Client: The target is a PcfJ domain-containing protein from Enterococcus, and the binder is an antibody Fv.

Target sequence: MKKLEQEIDEYMFLVPKKLEEIVEEGKNLNHCVGSYVEKHKTGETTIIFMRKKESQDQSLYTIEYKNKHIVQIQGYKNKEVIPEKVREVANKWVKKIS

Starting design: VH: EVKLEESGGGLVQPGGSMKLSCAASGFKLGHVYNDWVRQSPEKGLEWVAEIGNIYTDTAIHYAESVKGRFTVSRDDSKSSVYLQMNSLRAEDTGIYYCSGLDGIYWGQGTLVTVSA VL: QVVLTQSPGIMSASPGEKVTITCSASSSVKYMYWFQQKPGTSPKLWIYSTSILESGVPARFRGSGSGTSYSLTISRMEAEDAATYYCQQHSSYPYTFGGGTKLEIK

Modelled complex:
């Protein structure tokens, strides 16, 4: 497993390989696709998929990761409040990959 | 800004070897998958090989026409990708491009001519 | 391997004319990518994931299709659109390209 891709608690953190995976994530979560692609193009921002480890092919949360920090976590329709447990797991992920 | 730059092309005899380099600037090459794509008048654009980023260790693939003869590698400390070409044939002649991020970035290309 | 067949191989269009370029796949692919190339330059990503225009691509371009049938359409031909267009699939290795469509202005 590569450094950024980790299994933590019930979640798996995945790095997209292809532009189409980023597009699919945006469609599945009803996000603005162009925003994700533009951030990915900078090369300094990494888009990370945070999914259940048992259903890694199903979009759940999208993380914008830059300079060793989580910039944003977004779920369905990007207006949903992110549960505290999800933020806690994501913070464990940041510590583990540092 | 992101730039990719190929080098190492030239004239080589059939059966010879040549190593191409692709250097990246403006980002860390280990962030992206890299592809080698070649172009000739006869065949147009032809995907040659792909090497994955530092986050995946299983993403090295080759076109059937080059398997066993070409080897792709990466040196992240130099922000570079390489294509080692052995047992070269006339049909390997073409412009070789380094491409990243599913074709968002392309180098200028380097010409490889395989001729007696 | 998935073979991509582009049609037509060469075509000419007058300014303002609607242009349609097709790309047929020998087996189903999930998405199509399109590249524009002008003589003496590297290919440029034009349309990705079937229908999404790359930044800087004029709104007169459109990509569509699914399965084995994909197309690139220009609603109103402009002189600057004269180029060779290639389709490419990323559904299975090898990531094959179509043979290209050379689009000329009349």
């Amino acid at each position: 497993m590569k450094k950024l891709e980790q299994e933590i608690d019930e979640y798996m953190f995945l790095v997209p390989k292809k532009l189409e995976e980023i597009v699919e994530e945006g469609k599945n979560l009803n996000h603005c696709v162009g925003s994700y692609v533009e951030k990915h193009k900078t090369g300094e921002t990494t888009i990370i998929f945070m999914r259940k480890k048992e259903s890694q092919d199903q979009s759940l949360y999208t993380i914008e990761y830059k300079n060793k920090h989580i910039v944003q976590i977004q779920g369905y329709k990007n207006k949903e409040v992110i549960p505290e447990k999800v933020r806690e797991v994501a913070n464990k992920w940041v510590k583990k990959i540092s | 800004e992101v730039k990719l730059e190929e080098s190492g092309g030239g004239l080589v005899q059939p059966g010879g070897s040549m190593k191409l380099s692709c250097a990246a600037s403006g980002f860390k090459l280990g962030h992206v998958y890299n592809d080698w794509v070649r172009q000739s008048p006869e065949k147009g654009l032809e995907w040659v090989a792909e090497i994955g980023n530092i986050y995946t260790d299983t993403a090295i693939h080759y076109a059937e026409s080059v398997k066993g003869r070409f080897t792709v590698s990466r040196d992240d400390s130099k922000s570079s990708v390489y294509l080692q070409m052995n047992s070269l044939r006339a049909e390997d002649t073409g412009i070789y491009y380094c491409s990243g991020l599913d074709g968002i970035y392309w180098g200028q290309g380097t010409l490889v001519t395989v001729s007696a | 391997q998935v073979v991509l067949t582009q049609s037509p191989g060469i075509m000419s269009a007058s300014p303002g004319e609607k242009v349609t370029i097709t790309c047929s796949a020998s087996s189903s692919v999930k998405y199509m990518y399109w590249f524009q190339q002008k003589p003496g330059t590297s290919p440029k990503l034009w349309i990705y994931s079937t229908s999404i225009l790359e930044s800087g691509v004029p709104a007169r371009f459109r990509g569509s299709g699914s399965g084995t049938s994909y197309s690139l359409t220009i609603s109103r031909m402009e002189a600057e659109d004269a180029a060779t267009y290639y389709c490419q699939q990323h559904s299975s290795y090898p990531y094959t390209f179509g043979g290209g469509t050379k689009l000329e202005i009349k």

How does this design sit on the target?

Consultant: Every structure and outcome here is computed rather than measured. Numbering is sequential along each chain, and binder residues are marked VH or VL.

VH Ile104 and VL Tyr48 cover target Leu19, with the tyrosine also reaching target Val23 and Val37. Charged residues surround this hydrophobic patch. Target Lys17 meets VH Tyr33 and Glu50, target Lys18 meets VH Asp102 and CDR-L3, and target Glu20 and Glu24 face CDR-L1. Target Lys41 lies against CDR-H3 and forms a salt bridge with VL Glu54.

Client: If the binder carried VH Asp102→Thr, would its predicted binding get stronger?

Consultant: No, it is predicted to weaken greatly. This CDR-H3 aspartate rests against target Lys18 and Leu19 and hydrogen-bonds to the Leu19 backbone. The mutant cannot be placed reliably, but a neutral, branched threonine plausibly suits that spot beside a lysine poorly. The starting design remains the running best.

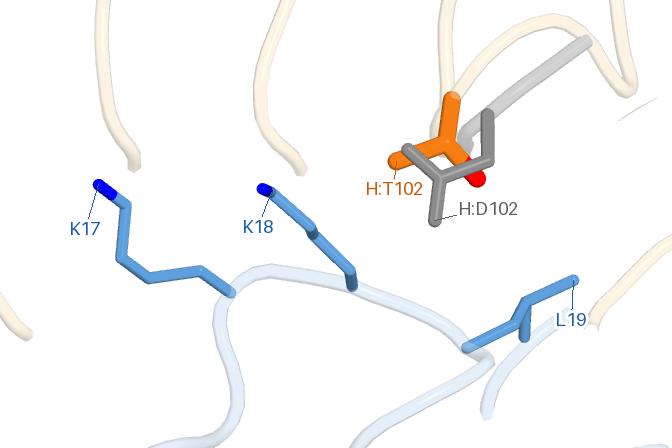
VH Asp102→Thr, with the old side chain gray, the new one orange, and target Lys17, Lys18 and Leu19 blue. Here and below, any dashes link polar atoms that lie close in one sampled model; the discussion ignores those that don't recur across predictions.

Client: Is complex formation favoured or disfavoured by VH Asp102→Asn?

Consultant: Disfavoured in the prediction, though less severely than with threonine. Its contacts are uncertain. Asparagine keeps roughly the aspartate's shape, which suggests that the negative charge itself matters near target Lys18 and the Leu19 backbone. The aspartate stays.

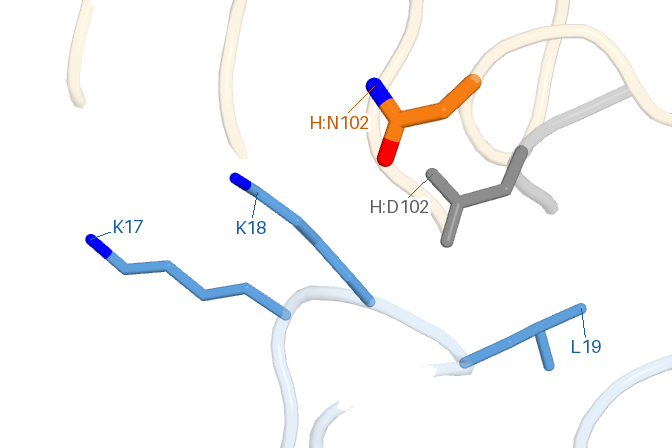
VH Asp102→Asn beside target Lys17, Lys18 and Leu19.

Client: Is the binder improved by VH Tyr33→Glu + VL His90→Asp?

Consultant: It appears not; predicted binding worsens sharply. VH Tyr33 lies against target Lys17, while VL His90 touches target Lys18 and hydrogen-bonds to it through its own backbone. Acids look like natural partners for lysines, yet no dependable complex emerges. Losing the rings may cost packing, but neither substitution can be singled out, and both are dropped.

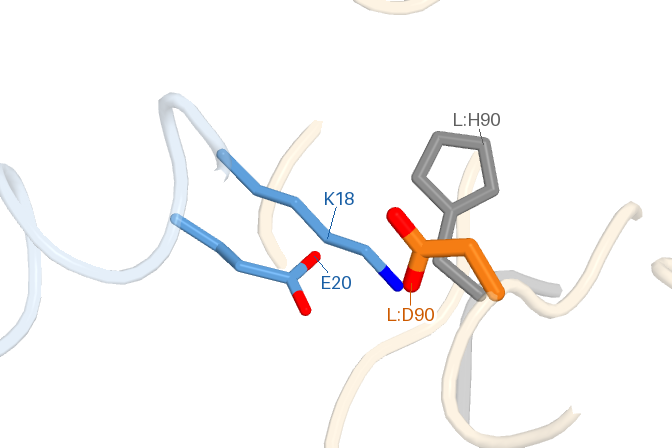
VL His90→Asp near target Lys18 and Glu20.

Client: Would VL Ser49→Thr + VL Ile52→Val hurt how the binder sticks?

Consultant: No, it is predicted to help, and this mutant becomes the running best. Both original CDR-L2 residues touch target Val23. Threonine, with its extra methyl group, keeps that contact and adds target Glu20, while the shorter valine makes no lasting contact.

Elsewhere, VH Asp102 gains a salt bridge with target Lys18. Against that, VL Glu54 approaches the like-charged target Glu38, VH His31 leaves target Gly43, and VL Tyr33 loses its hydrogen bond to the target Glu20 backbone. The credit belongs to the pair.

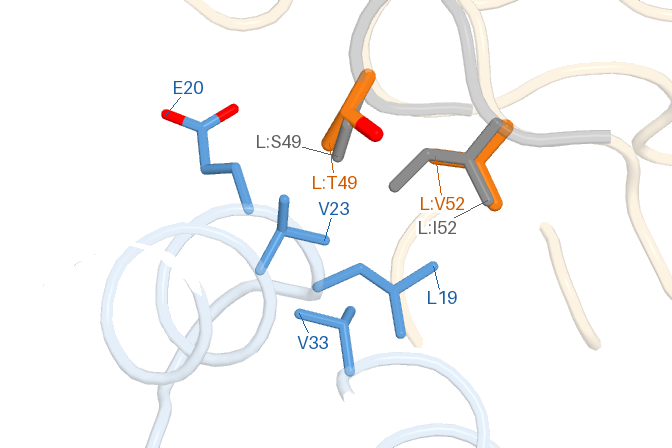
VL Ser49→Thr + VL Ile52→Val with target Leu19, Glu20, Val23 and Val33.

Client: Does VH Tyr105→Leu + VL Tyr31→His weaken or strengthen binding?

Consultant: It weakens predicted binding, so both tyrosines stay. VH Tyr105 hydrogen-bonds to the backbone of target Lys41, which a leucine side chain cannot do. VL His31 preserves the packing against target Glu20 and Glu24 and the hydrogen bond to Glu24. That makes the VH substitution the likelier cause, without isolating it.

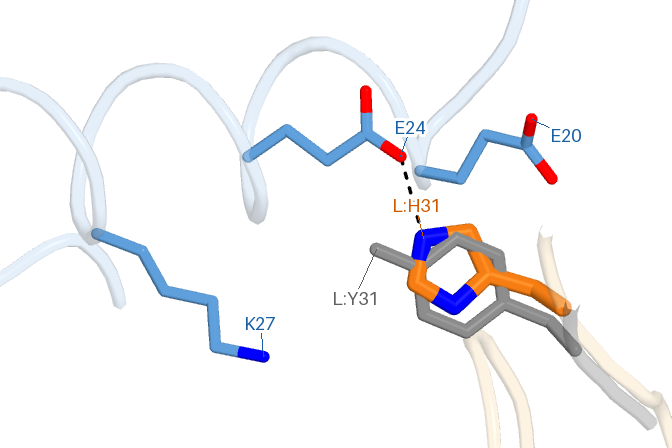
VL Tyr31→His facing target Glu20, Glu24 and Lys27.

Client: True or false: the VH Asp102→Arg mutant binds less tightly than the running best.

Consultant: True, it is expected to bind far less tightly, and it is discarded. No trustworthy arrangement emerges. The aspartate now pairs with target Lys18, so a long, positive arginine probably brings repulsion and crowding.

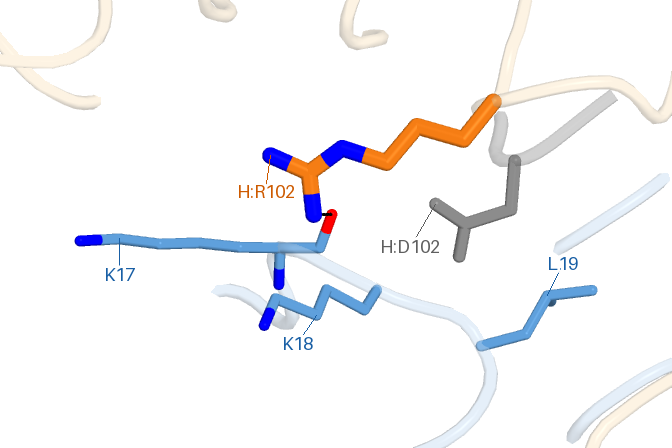
VH Asp102→Arg beside target Lys17, Lys18 and Leu19.

Client: With VL Tyr48→Arg + VL Thr49→Ala, would binding get stronger?

Consultant: No, it is predicted to become much weaker, and neither is kept. The framework residue VL Tyr48 covers target Leu19, Val23 and Val37, while VL Thr49 touches target Glu20 and Val23. The new contacts are unresolved. A charge on that hydrophobic patch could be costly, as could trimming the threonine.

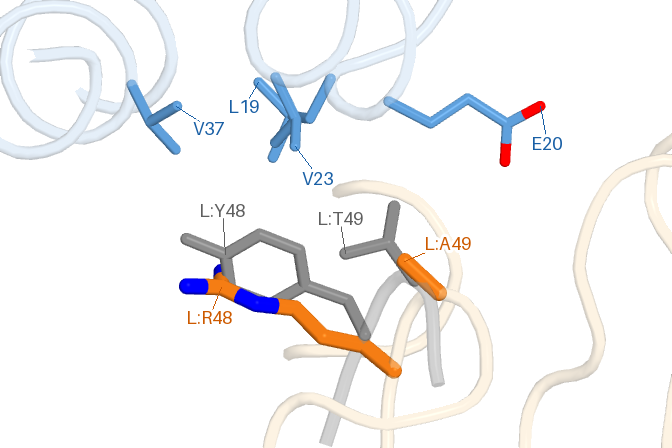
VL Tyr48→Arg + VL Thr49→Ala with target Leu19, Glu20, Val23 and Val37.

Client: Does VH Tyr33→Phe favour or disfavour the complex?

Consultant: Neither; predicted binding is about the same, so the running best stands. Phenylalanine lies against target Lys17 as tyrosine does, and VH Leu101 picks up target His40. The hydroxyl of this CDR-H1 tyrosine seems to contribute little.

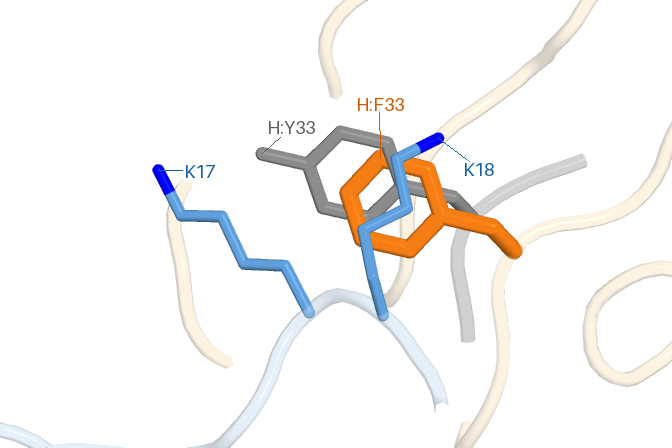
VH Tyr33→Phe near target Lys17 and Lys18.

Client: Is VL Tyr33→Ser + VL Thr49→Lys an improvement?

Consultant: It appears not; computed binding is far worse, and the pair is set aside. VL Tyr33 hydrogen-bonds to target Glu20, and VL Thr49 sits against target Glu20 and Val23. Without a reliable structure, I can only infer that serine is too short to reach the glutamate, or that lysine fits poorly despite its complementary charge.

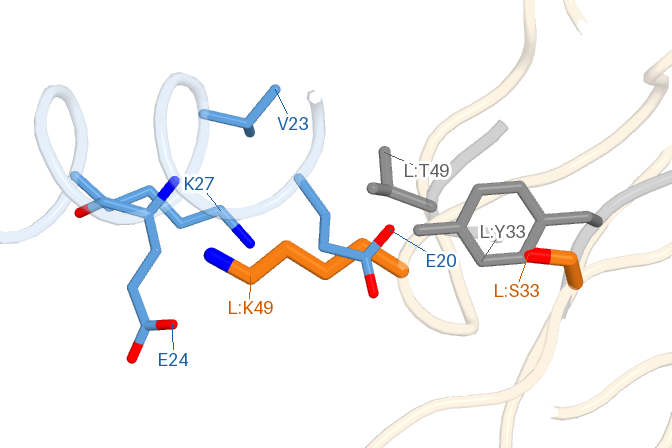
VL Tyr33→Ser + VL Thr49→Lys with target Glu20, Val23, Glu24 and Lys27.

Client: Would VL Tyr48→Val hurt binding?

Consultant: Yes, it is predicted to hurt badly, so the tyrosine remains. How this mutant docks is unclear. Valine is hydrophobic but probably too small to span target Leu19, Val23 and Val37. Together with the arginine mutant, this suggests a need for a broad, uncharged surface.

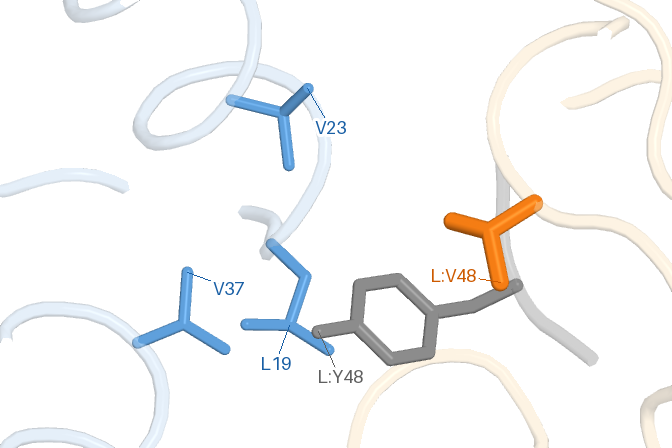
VL Tyr48→Val beside target Leu19, Val23 and Val37.

Client: Does VH Ile104→Tyr + VL Tyr33→His weaken or strengthen binding?

Consultant: It greatly weakens modelled binding, and neither is carried forward. VH Ile104 nestles against target Leu19 and Lys41, where tyrosine may be too bulky. Histidine may also fall short of target Glu20, the partner of VL Tyr33. The mutant has no credible placement, and either substitution could be responsible.

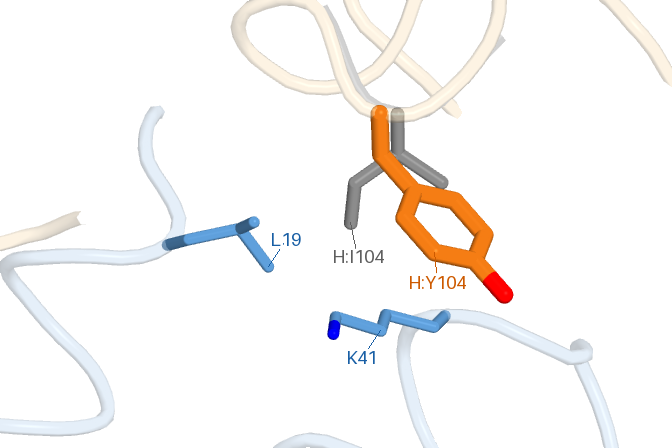
VH Ile104→Tyr with target Leu19 and Lys41.

Client: True or false: the VH Asn53→Ile mutant binds less tightly than the running best.

Consultant: False; it is predicted to bind more tightly and becomes the running best. The CDR-H2 asparagine only grazes target Val15 and Pro16, whereas isoleucine settles onto Val15, plausibly a better match for that nonpolar surface. VH Tyr55 also gains a backbone-to-backbone hydrogen bond with target Leu4, and VH Tyr105 now leans on target Lys41.

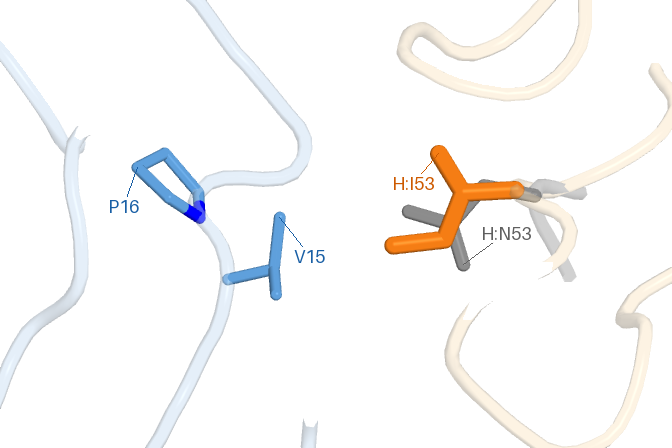
VH Asn53→Ile beside target Val15 and Pro16.

Client: If the binder carried VL Tyr33→Leu, would it bind more strongly?

Consultant: No, predicted binding weakens instead, so the tyrosine is retained. Leucine cannot supply the hydrogen bond to target Glu20 and finds no stable replacement contact. Packing is also lost between VL Tyr31 and target Glu24, and between VH Tyr105 and target Lys41. This position seems to need a hydrogen-bond donor with long reach.

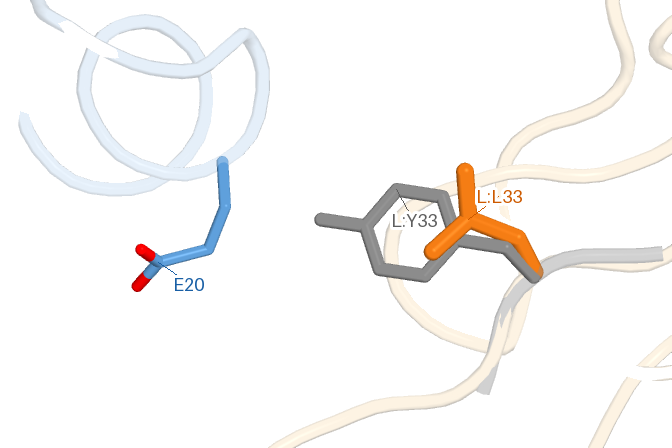
VL Tyr33→Leu near target Glu20.

Client: Is complex formation favoured or disfavoured by VH Tyr33→Lys?

Consultant: Strongly favoured in the prediction, making this the running best. The tyrosine lies against target Lys17, while the lysine scarcely brushes target Lys17 and Lys18. Those local contacts do not explain the gain, especially with like charges so near.

Elsewhere, VH Ile53 gains packing against target Lys17 and VH Thr56 hydrogen-bonds to target Glu5, although VH Asp102 loses its packing against target Lys18. Removing the ring may let CDR-H2 settle closer. That fits the neutral phenylalanine result, but the ringless glutamate fared badly in its paired mutant, so the explanation is tentative.

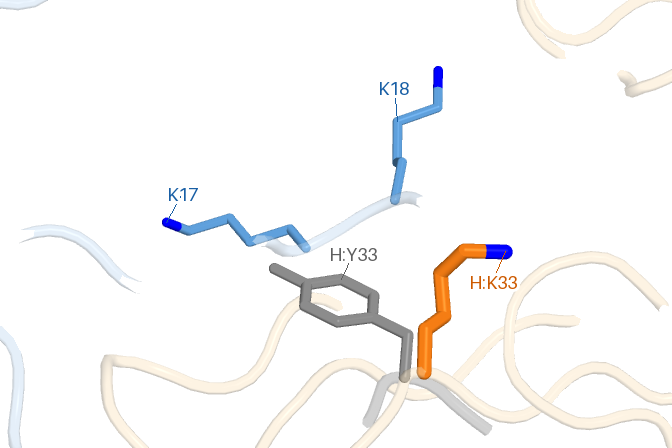
VH Tyr33→Lys near target Lys17 and Lys18.

Client: Is the binder improved by VH Leu101→Met?

Consultant: It appears not; predicted binding hardly changes, and leucine stays. This CDR-H3 leucine now touches target Leu19 and Lys41, while methionine touches target His40 and Lys41. The exchange of nonpolar packing looks roughly even.

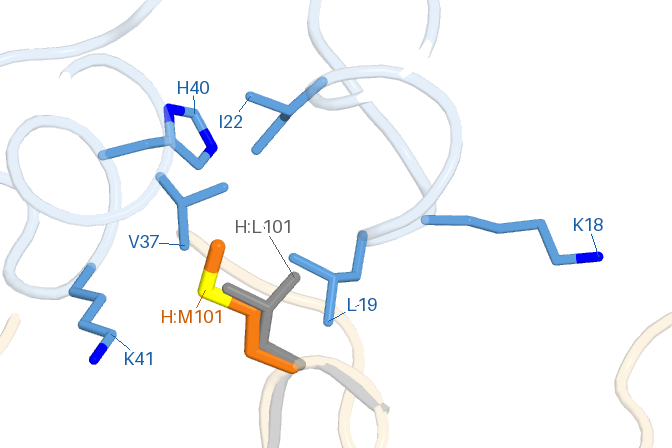
VH Leu101→Met among target Leu19, Ile22, Val37, His40 and Lys41.

Client: Would VH Tyr55→Phe + VL Tyr31→Lys hurt how the binder sticks?

Consultant: Yes, it is predicted to hurt a great deal, and both are dropped. VH Phe55 keeps the packing against target Leu4 and Val15 and the backbone bond to Leu4, but loses the one to target Glu5. VL Lys31 gives up the tyrosine's contacts with target Glu20 and Glu24 and lands near target Lys27, where repulsion is plausible. VH His31 also loses contacts with target His40, Gly43 and Thr46. The losses span both chains, so neither substitution alone takes the blame.

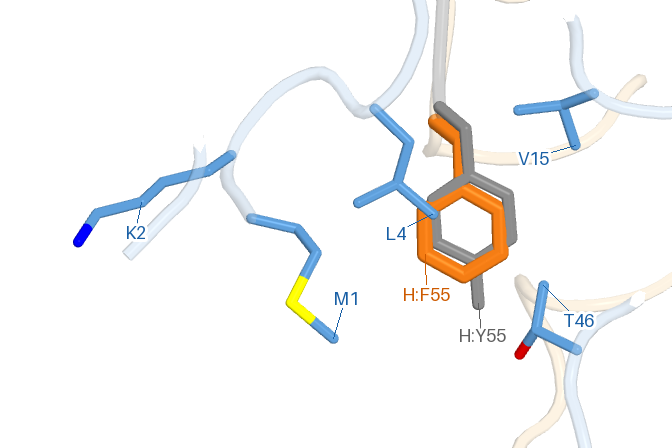
VH Tyr55→Phe with target Met1, Lys2, Leu4, Val15 and Thr46.

Client: Does VH Ile104→Leu weaken or strengthen binding?

Consultant: It weakens computed binding, so isoleucine is kept. Both isomers touch target Leu19 and Lys41, but VL Tyr48 loses its contact with target Val37. The different branching may disturb neighbouring packing, outweighing any relief as VL Glu54 parts from target Glu38.

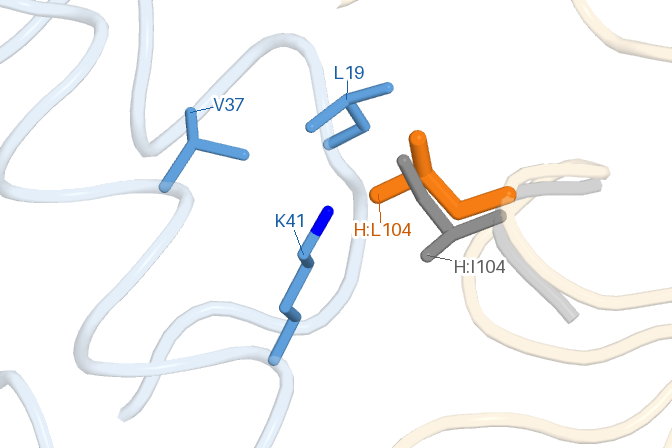
VH Ile104→Leu beside target Leu19, Val37 and Lys41.

Client: True or false: the VL Val29→Leu mutant binds less tightly than the running best.

Consultant: False; predicted binding is roughly equal, and the running best is unchanged. Neither side chain at this CDR-L1 position holds a contact with the target, which probably explains the indifference.

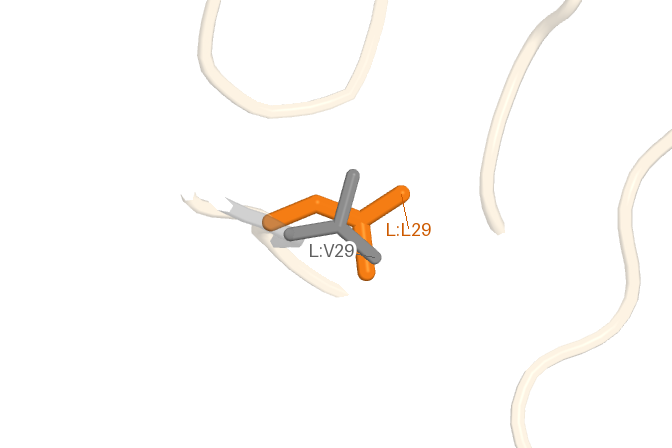
VL Val29→Leu, with no target residue close enough to be drawn.

Client: Which design is best overall?

Consultant: The one carrying VH Tyr33→Lys + VH Asn53→Ile + VL Ser49→Thr + VL Ile52→Val. It is predicted to bind far better than the start, with a confidently modelled interface.

Final design: VH: EVKLEESGGGLVQPGGSMKLSCAASGFKLGHVKNDWVRQSPEKGLEWVAEIGIIYTDTAIHYAESVKGRFTVSRDDSKSSVYLQMNSLRAEDTGIYYCSGLDGIYWGQGTLVTVSA VL: QVVLTQSPGIMSASPGEKVTITCSASSSVKYMYWFQQKPGTSPKLWIYTTSVLESGVPARFRGSGSGTSYSLTISRMEAEDAATYYCQQHSSYPYTFGGGTKLEIK

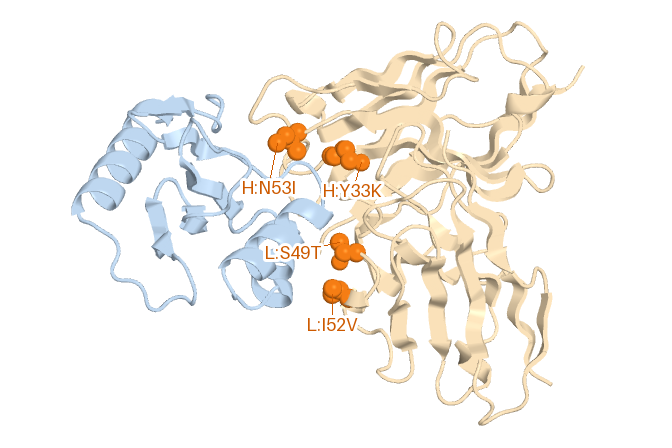
The whole final complex, with the target pale blue, the binder pale orange, and side chains that differ from the start as orange spheres.

Client: What does this target want from a binder?

Consultant: The predictions favour closely fitted cover for target Leu19, Val23 and Val37: a broad aromatic ring at VL 48 and isoleucine at VH 104. Around that patch, they favour aspartate at VH 102 for the target Leu19 backbone and tyrosine at VL 33 for target Glu20. Paired mutants give less direct support to VL Thr49 with VL Val52, and to hydrogen bonds from VL Tyr31 to target Glu24 and from VH Tyr105 to the target Lys41 backbone.

They also favour a hydrophobic VH 53 against target Val15 and lysine at VH 33, with CDR-H2 bonding along target Lys3, Leu4 and Glu5. VH 101 tolerates methionine, and VL 29 tolerates leucine.

The predictions argue against neutralising or reversing the charge of VH Asp102, shrinking VL Tyr48, reshaping VH Ile104, or removing the hydrogen bond from VL Tyr33. They also warn against choosing by charge alone: the mutant with acids beside target Lys17 and Lys18 fares far worse, while a lysine nearby fares far better.